Designing a minibinder for a DjlA domain protein

The target is a co-chaperone DjlA N-terminal domain-containing protein from Rhizobiales bacterium UBA3134, modelled with this sequence: MGFDKTFSLLSRLIGGSSATFADDDPRTISTALLLRVAEADGVVAASENAVILNVIRRDFGLSARAANALALAGDKLAAETDDIALLVEQANRGLDAPGRLHLLDRLWQVTVVDDRVHEFEDNLVWRISDLLGVPVHERLAARQRAGKARQPR

The starting design is a minibinder of 65 residues: SDEETLKEVKRAARMLASFTFAAKSLGDIEDFKIYFHAFEFLIRMFGADDEEEFKKLSEKLEKLQ

The site is mostly helical. Target residues F3, L10, L13, I14, L53 and L72 offer nonpolar surface, while target E39, N49, R57, R65, N68 and D75 offer charges and hydrogen-bonding groups. The binder initially meets them mainly through its first helix, with support from its second. All structures here are predicted, and every outcome comes from scoring their interfaces rather than from measurement. Each trial is compared with the working design, the best found up to that point.

Trial 1 replaces E with M at position 8, in the binder's first helix, and is predicted to impair binding greatly. E8 rests against target F3 and hydrogen-bonds to its backbone. Methionine gives up that bond but keeps the packing and also reaches target K76, A79 and E80, while binder A12 meets target F3. A long nonpolar side chain may be poorly suited to these partly charged surroundings, though the contacts do not settle the cause. The starting design is retained.

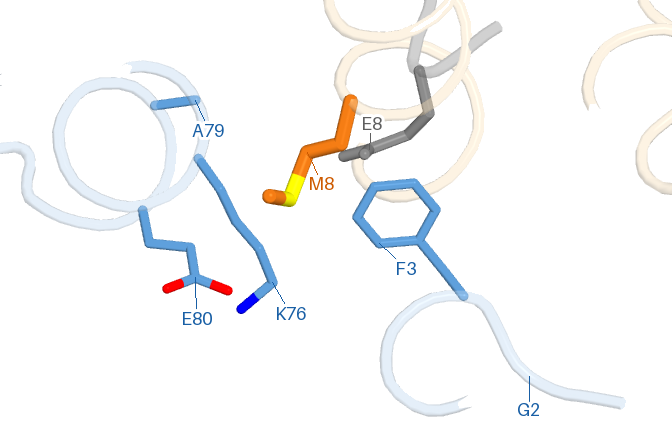
E to M at position 8 near target G2, F3, K76, A79 and E80, with the old side chain gray, the new one orange and target residues blue. These views use one predicted model apiece and draw its polar contacts as dashes; only those that persist from model to model count as bonds in the text.

Trial 2, S to G at position 18, scores above the working design. The serine, midway along the first helix, packs against target N49 and hydrogen-bonds to it. Glycine only grazes target A46, N49, A50 and L53, but the backbone of binder R14 now bonds to target N49, and binder L57 in the third helix meets target A46. Although glycine usually costs a helix some stability, removing the side chain may let the two proteins settle closer together. G18 is carried forward.

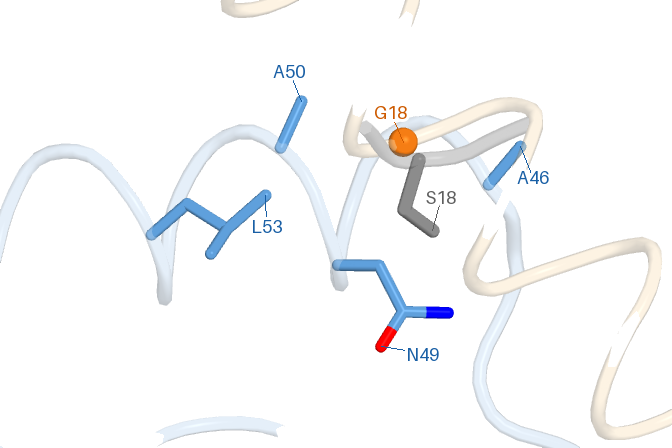
S to G at position 18, with target A46, N49, A50 and L53.

Trial 3 combines E to N at position 8 with G to H at position 18, and is predicted to be very harmful. In the working design E8 lies against target F3, and G18 faces the surface around target N49. The variant cannot be placed reliably on the target, so its contacts are unknown. A histidine ring could crowd the close approach at position 18, but its effect cannot be separated from that of the asparagine. Neither replacement is kept.

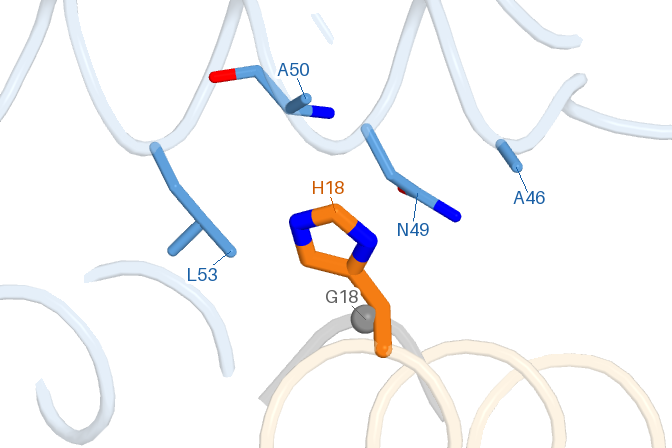
G to H at position 18, with target A46, N49, A50 and L53.

Trial 4, G to S at position 18 with K to N at position 24, scores below the working design. Serine recovers its hydrogen bond to target N49, while neither residue at position 24 touches the target consistently. New contacts form with target A46, S47 and N54. However, binder R11 loses its salt bridge to target E39, binder R14 its backbone bond to target N49, and binder F19 its contact with target L72. The result agrees with trial 2 in favoring glycine, although N24 may contribute. Both replacements are dropped.

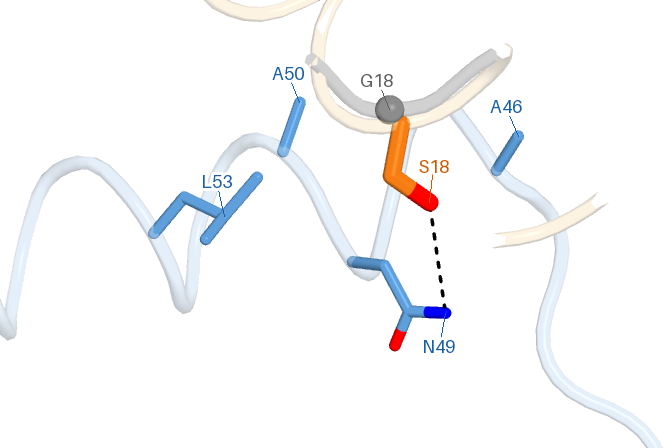
G to S at position 18, with target A46, N49, A50 and L53.

In trial 5, R to I at position 14 is predicted to impair binding severely. R14, on the first helix, lies against target V43 and bonds through its backbone to target N49. With isoleucine, no dependable arrangement of the complex emerges. A short, branched hydrocarbon may be unable to supply the reach or polar tip of arginine, and R14 stays.

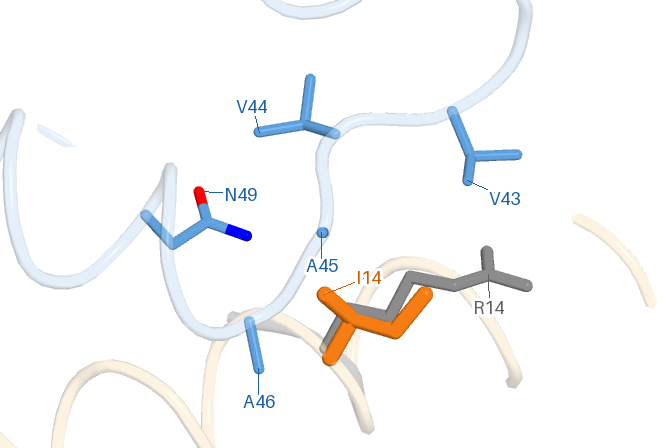
R to I at position 14, superimposed on the earlier design's pose, with target V43, V44, A45, A46 and N49.

Trial 6 pairs F to H at position 19 with L to G at position 26, and scores far below the working design. F19 sits among target I14, L53, N68 and L72, and L26, further along the first helix, leans on target R57. The variant's placement is uncertain. Putting a polar ring in a largely nonpolar patch could be costly, as could exchanging a helix-favoring leucine for glycine. The pair is discarded.

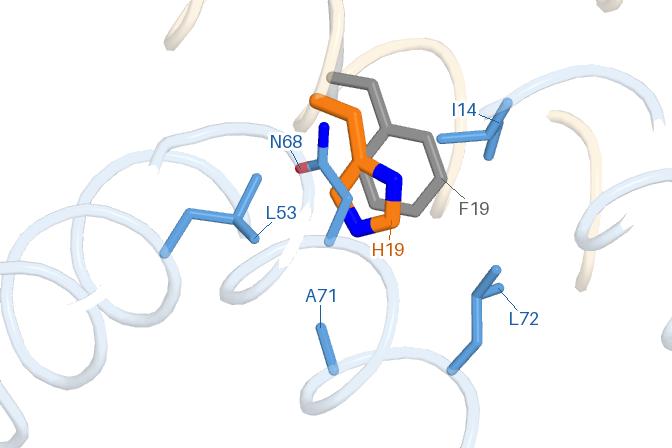
F to H at position 19, with target I14, L53, N68, A71 and L72.

Trial 7, R to K at position 14, is predicted to be very harmful. Lysine preserves the positive charge, yet the prediction gives no trustworthy complex in which to look for the contacts with target V43 and N49. Charge alone therefore seems insufficient. The greater length of arginine or its flat guanidinium group may matter, and R14 is again retained.

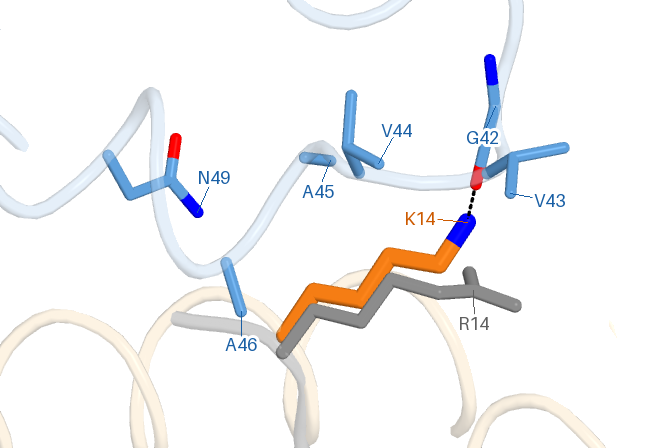
R to K at position 14, with target G42, V43, V44, A45, A46 and N49.

Trial 8 introduces R to S at position 14 and F to S at position 19, and scores far below the working design. Small polar side chains replace both the arginine beside target V43 and the ring beside target I14 and L53, and the binder has no well-defined position. Lost packing at either place is a plausible cause. Neither serine is kept.

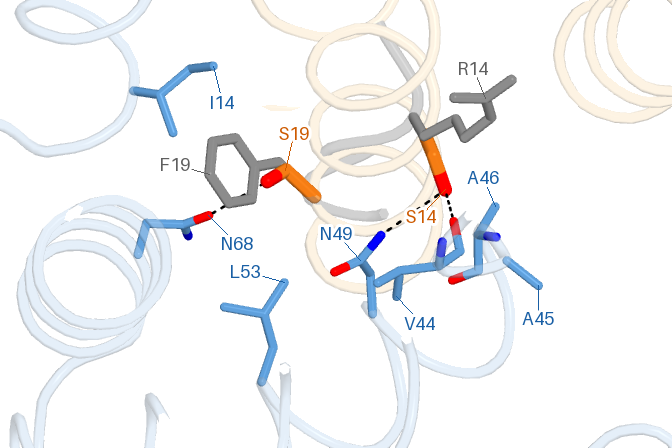
R to S at position 14 and F to S at position 19, with target I14, V44, A45, A46, N49, L53 and N68.

Trial 9 combines E to S at position 8 with F to L at position 21, and is predicted to improve binding. Serine maintains the contact with target F3. Where phenylalanine meets target A46, leucine meets both A46 and A50, and binder A12 also gains contact with target L10. Leucine may fit the shallow alanine surface better than a rigid ring does, but the benefit cannot be assigned to either replacement alone. Both enter the working design.

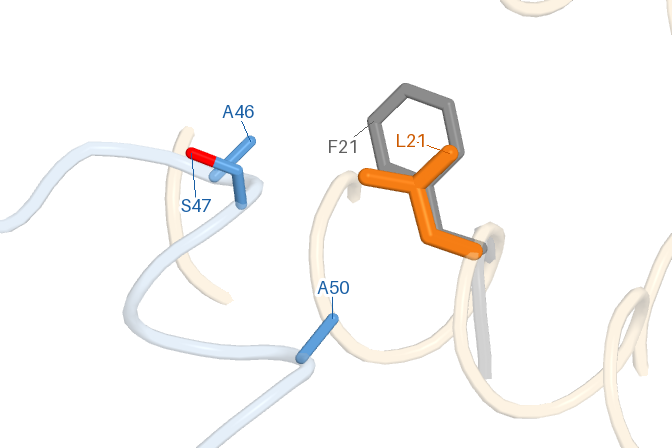
F to L at position 21, with target A46, S47 and A50.

In trial 10, F to I at position 19 is predicted to be helpful. Isoleucine keeps the contacts with target I14, L53 and N68 but no longer reaches target L72. Along the helix, binder S8, R11 and M15 pick up target T6, A79 and N49 respectively, while binder A12 leaves target L10 and binder M15 leaves target L72. A smaller side chain that is still hydrophobic may allow the whole helix to seat more favorably. I19 is carried forward.

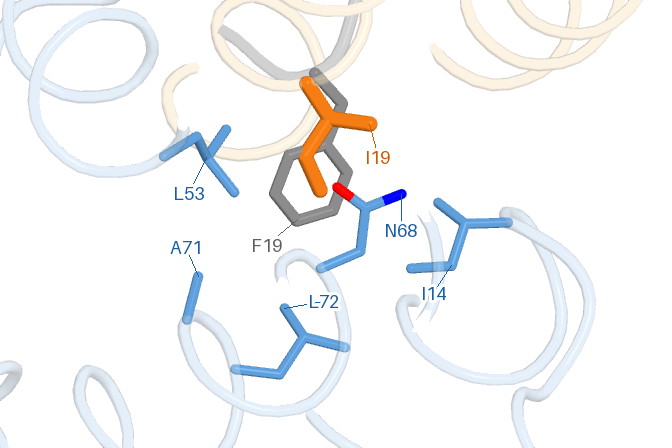
F to I at position 19, with target I14, L53, N68, A71 and L72.

Trial 11, V to A at position 9, scores about level with the working design. Both side chains merely brush target T6, which suggests that this first-helix position contributes little to the interface. With no clear gain, V9 remains.

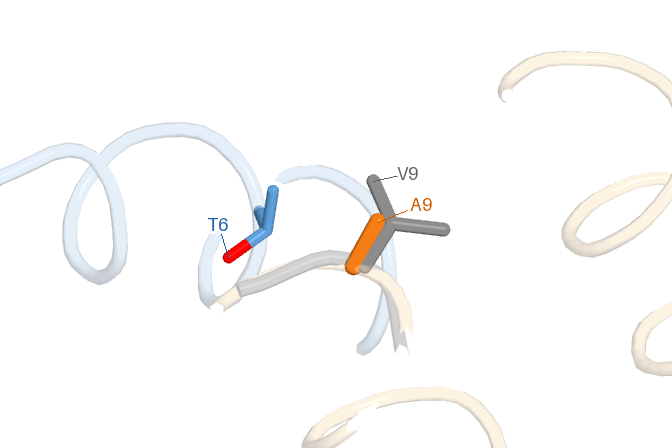
V to A at position 9, with target T6.

In trial 12, A to L at position 12 is predicted to be harmless but brings no clear benefit. Alanine lightly touches target T6 and L10, whereas leucine packs against target F3 and F7. Binder V9, L16 and I34 gain contacts with target F3, I14 and L13 respectively. In exchange, binder T5 loses its packing and hydrogen bond with target M1, and binder S8 its packing with target T6. The gains and losses appear to cancel, and A12 stays.

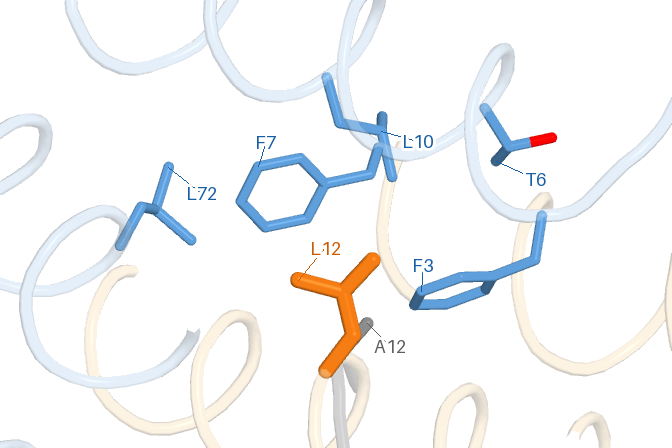
A to L at position 12, with target F3, T6, F7, L10 and L72.

Trial 13 joins R to S at position 11 with L to H at position 26, and is predicted to impair binding greatly. R11 forms salt bridges with target E39 and D75 and lies against target F3 and A79; serine offers only a hydrogen bond to target D75. Histidine keeps the contact with target R57 and adds a hydrogen bond to target N54. Elsewhere, some packing against target V43, L10 and L13 disappears. Removing the positive charge from an acidic patch is the likelier cause, though it is not tested alone. Both replacements are rejected.

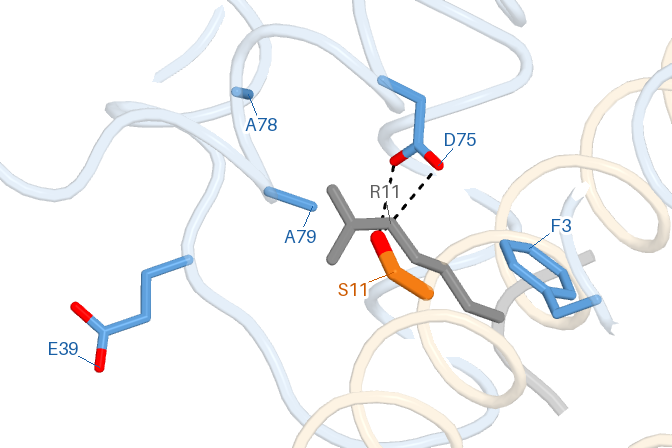
R to S at position 11, with target F3, E39, D75, A78 and A79.

Trial 14, I to T at position 19 with L to I at position 57, scores below the working design. Threonine holds on to target I14 but loses target L53 and N68, and I57 only skims target A46, against which leucine rests. Binder M15 regains target L72, but binder S8 and R11 lose packing. Threonine may be too small or polar for its patch, and the looser fit at position 57 may add to the cost. I19 and L57 remain.

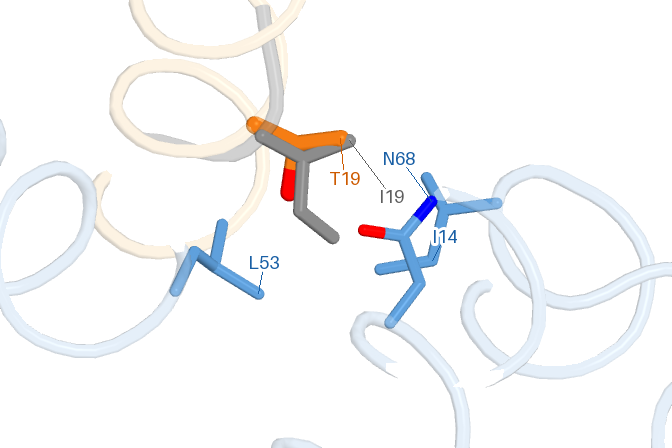
I to T at position 19, with target I14, L53 and N68.

Trial 15, Y to H at position 35 in the second helix, leaves predicted binding about unchanged. Histidine preserves the packing against target I14 but lacks tyrosine's hydrogen bond to target N68. Binder D31 also loses its salt bridge with target R65 and binder R11 its contact with target A79, while binder A12 regains target L10. These polar links from the second helix thus seem dispensable in this setting. The working design keeps Y35.

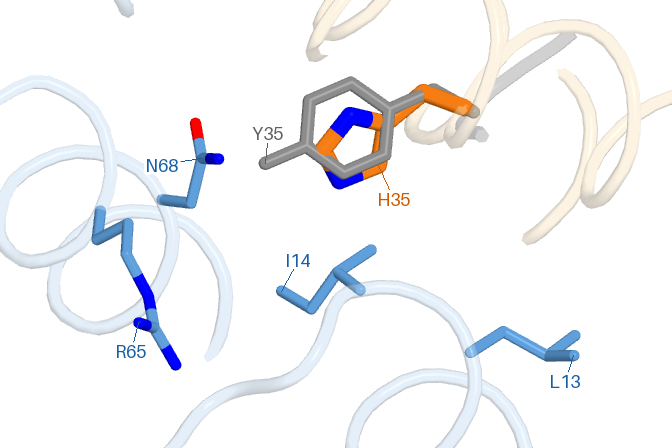
Y to H at position 35, with target L13, I14, R65 and N68.

Trial 16 combines D to P at position 28 with L to M at position 57, and is predicted to be very harmful. D28, in a binder loop, grazes target A64, whereas proline makes no lasting contact. Methionine, like leucine, rests on target A46. Binder L26 gains target N54, while binder S8 and M15 lose packing with target T6 and L10 respectively. These modest shifts do not explain so large a decline, though proline might distort the loop. Neither replacement is adopted.

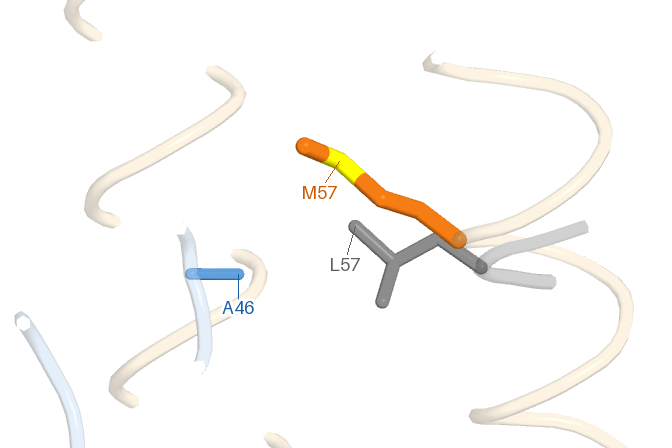
L to M at position 57, with target A46.

The best design overall is the one from trial 10, carrying E to S at position 8, S to G at position 18, F to I at position 19 and F to L at position 21. It scores far above the starting design, and its interface is predicted with confidence.

Its sequence is: SDEETLKSVKRAARMLAGITLAAKSLGDIEDFKIYFHAFEFLIRMFGADDEEEFKKLSEKLEKLQ

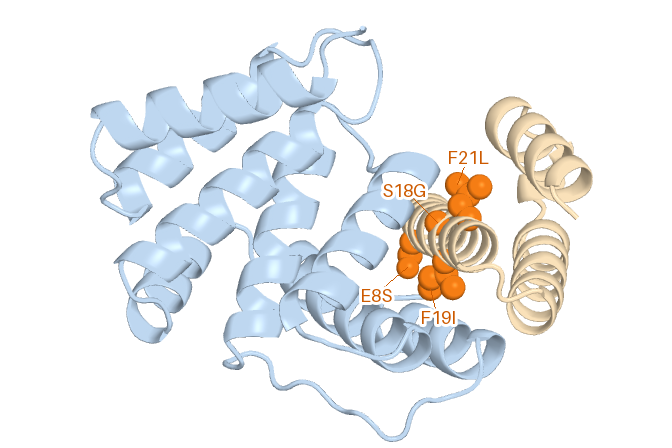
The final complex, with the target pale blue, the binder pale orange and the side chains that differ from the start as orange spheres.

The predictions favor a binder whose first helix carries the interface. They favor arginine at position 11, facing target E39 and D75, and arginine specifically at position 14, beside target V43. Position 18 does best as glycine, close to target N49, and position 19 as a compact hydrophobic residue, isoleucine, against target I14 and L53. Serine at 8 and leucine at 21 are favored as a pair. Binder M15, L16, A22 and L26 extend the modelled packing, supported by A38, F41, F46 and L57 from the other helices, although none of these is varied alone.

Positions 9, 12 and 35 tolerate the replacements tried. The predictions argue against methionine at 8, isoleucine or lysine at 14, and serine at 18. With less certainty, because the evidence comes from paired replacements, they also disfavor a bulky residue at 18, polar residues at 19, loss of the positive charge at 11 and proline in the loop at 28.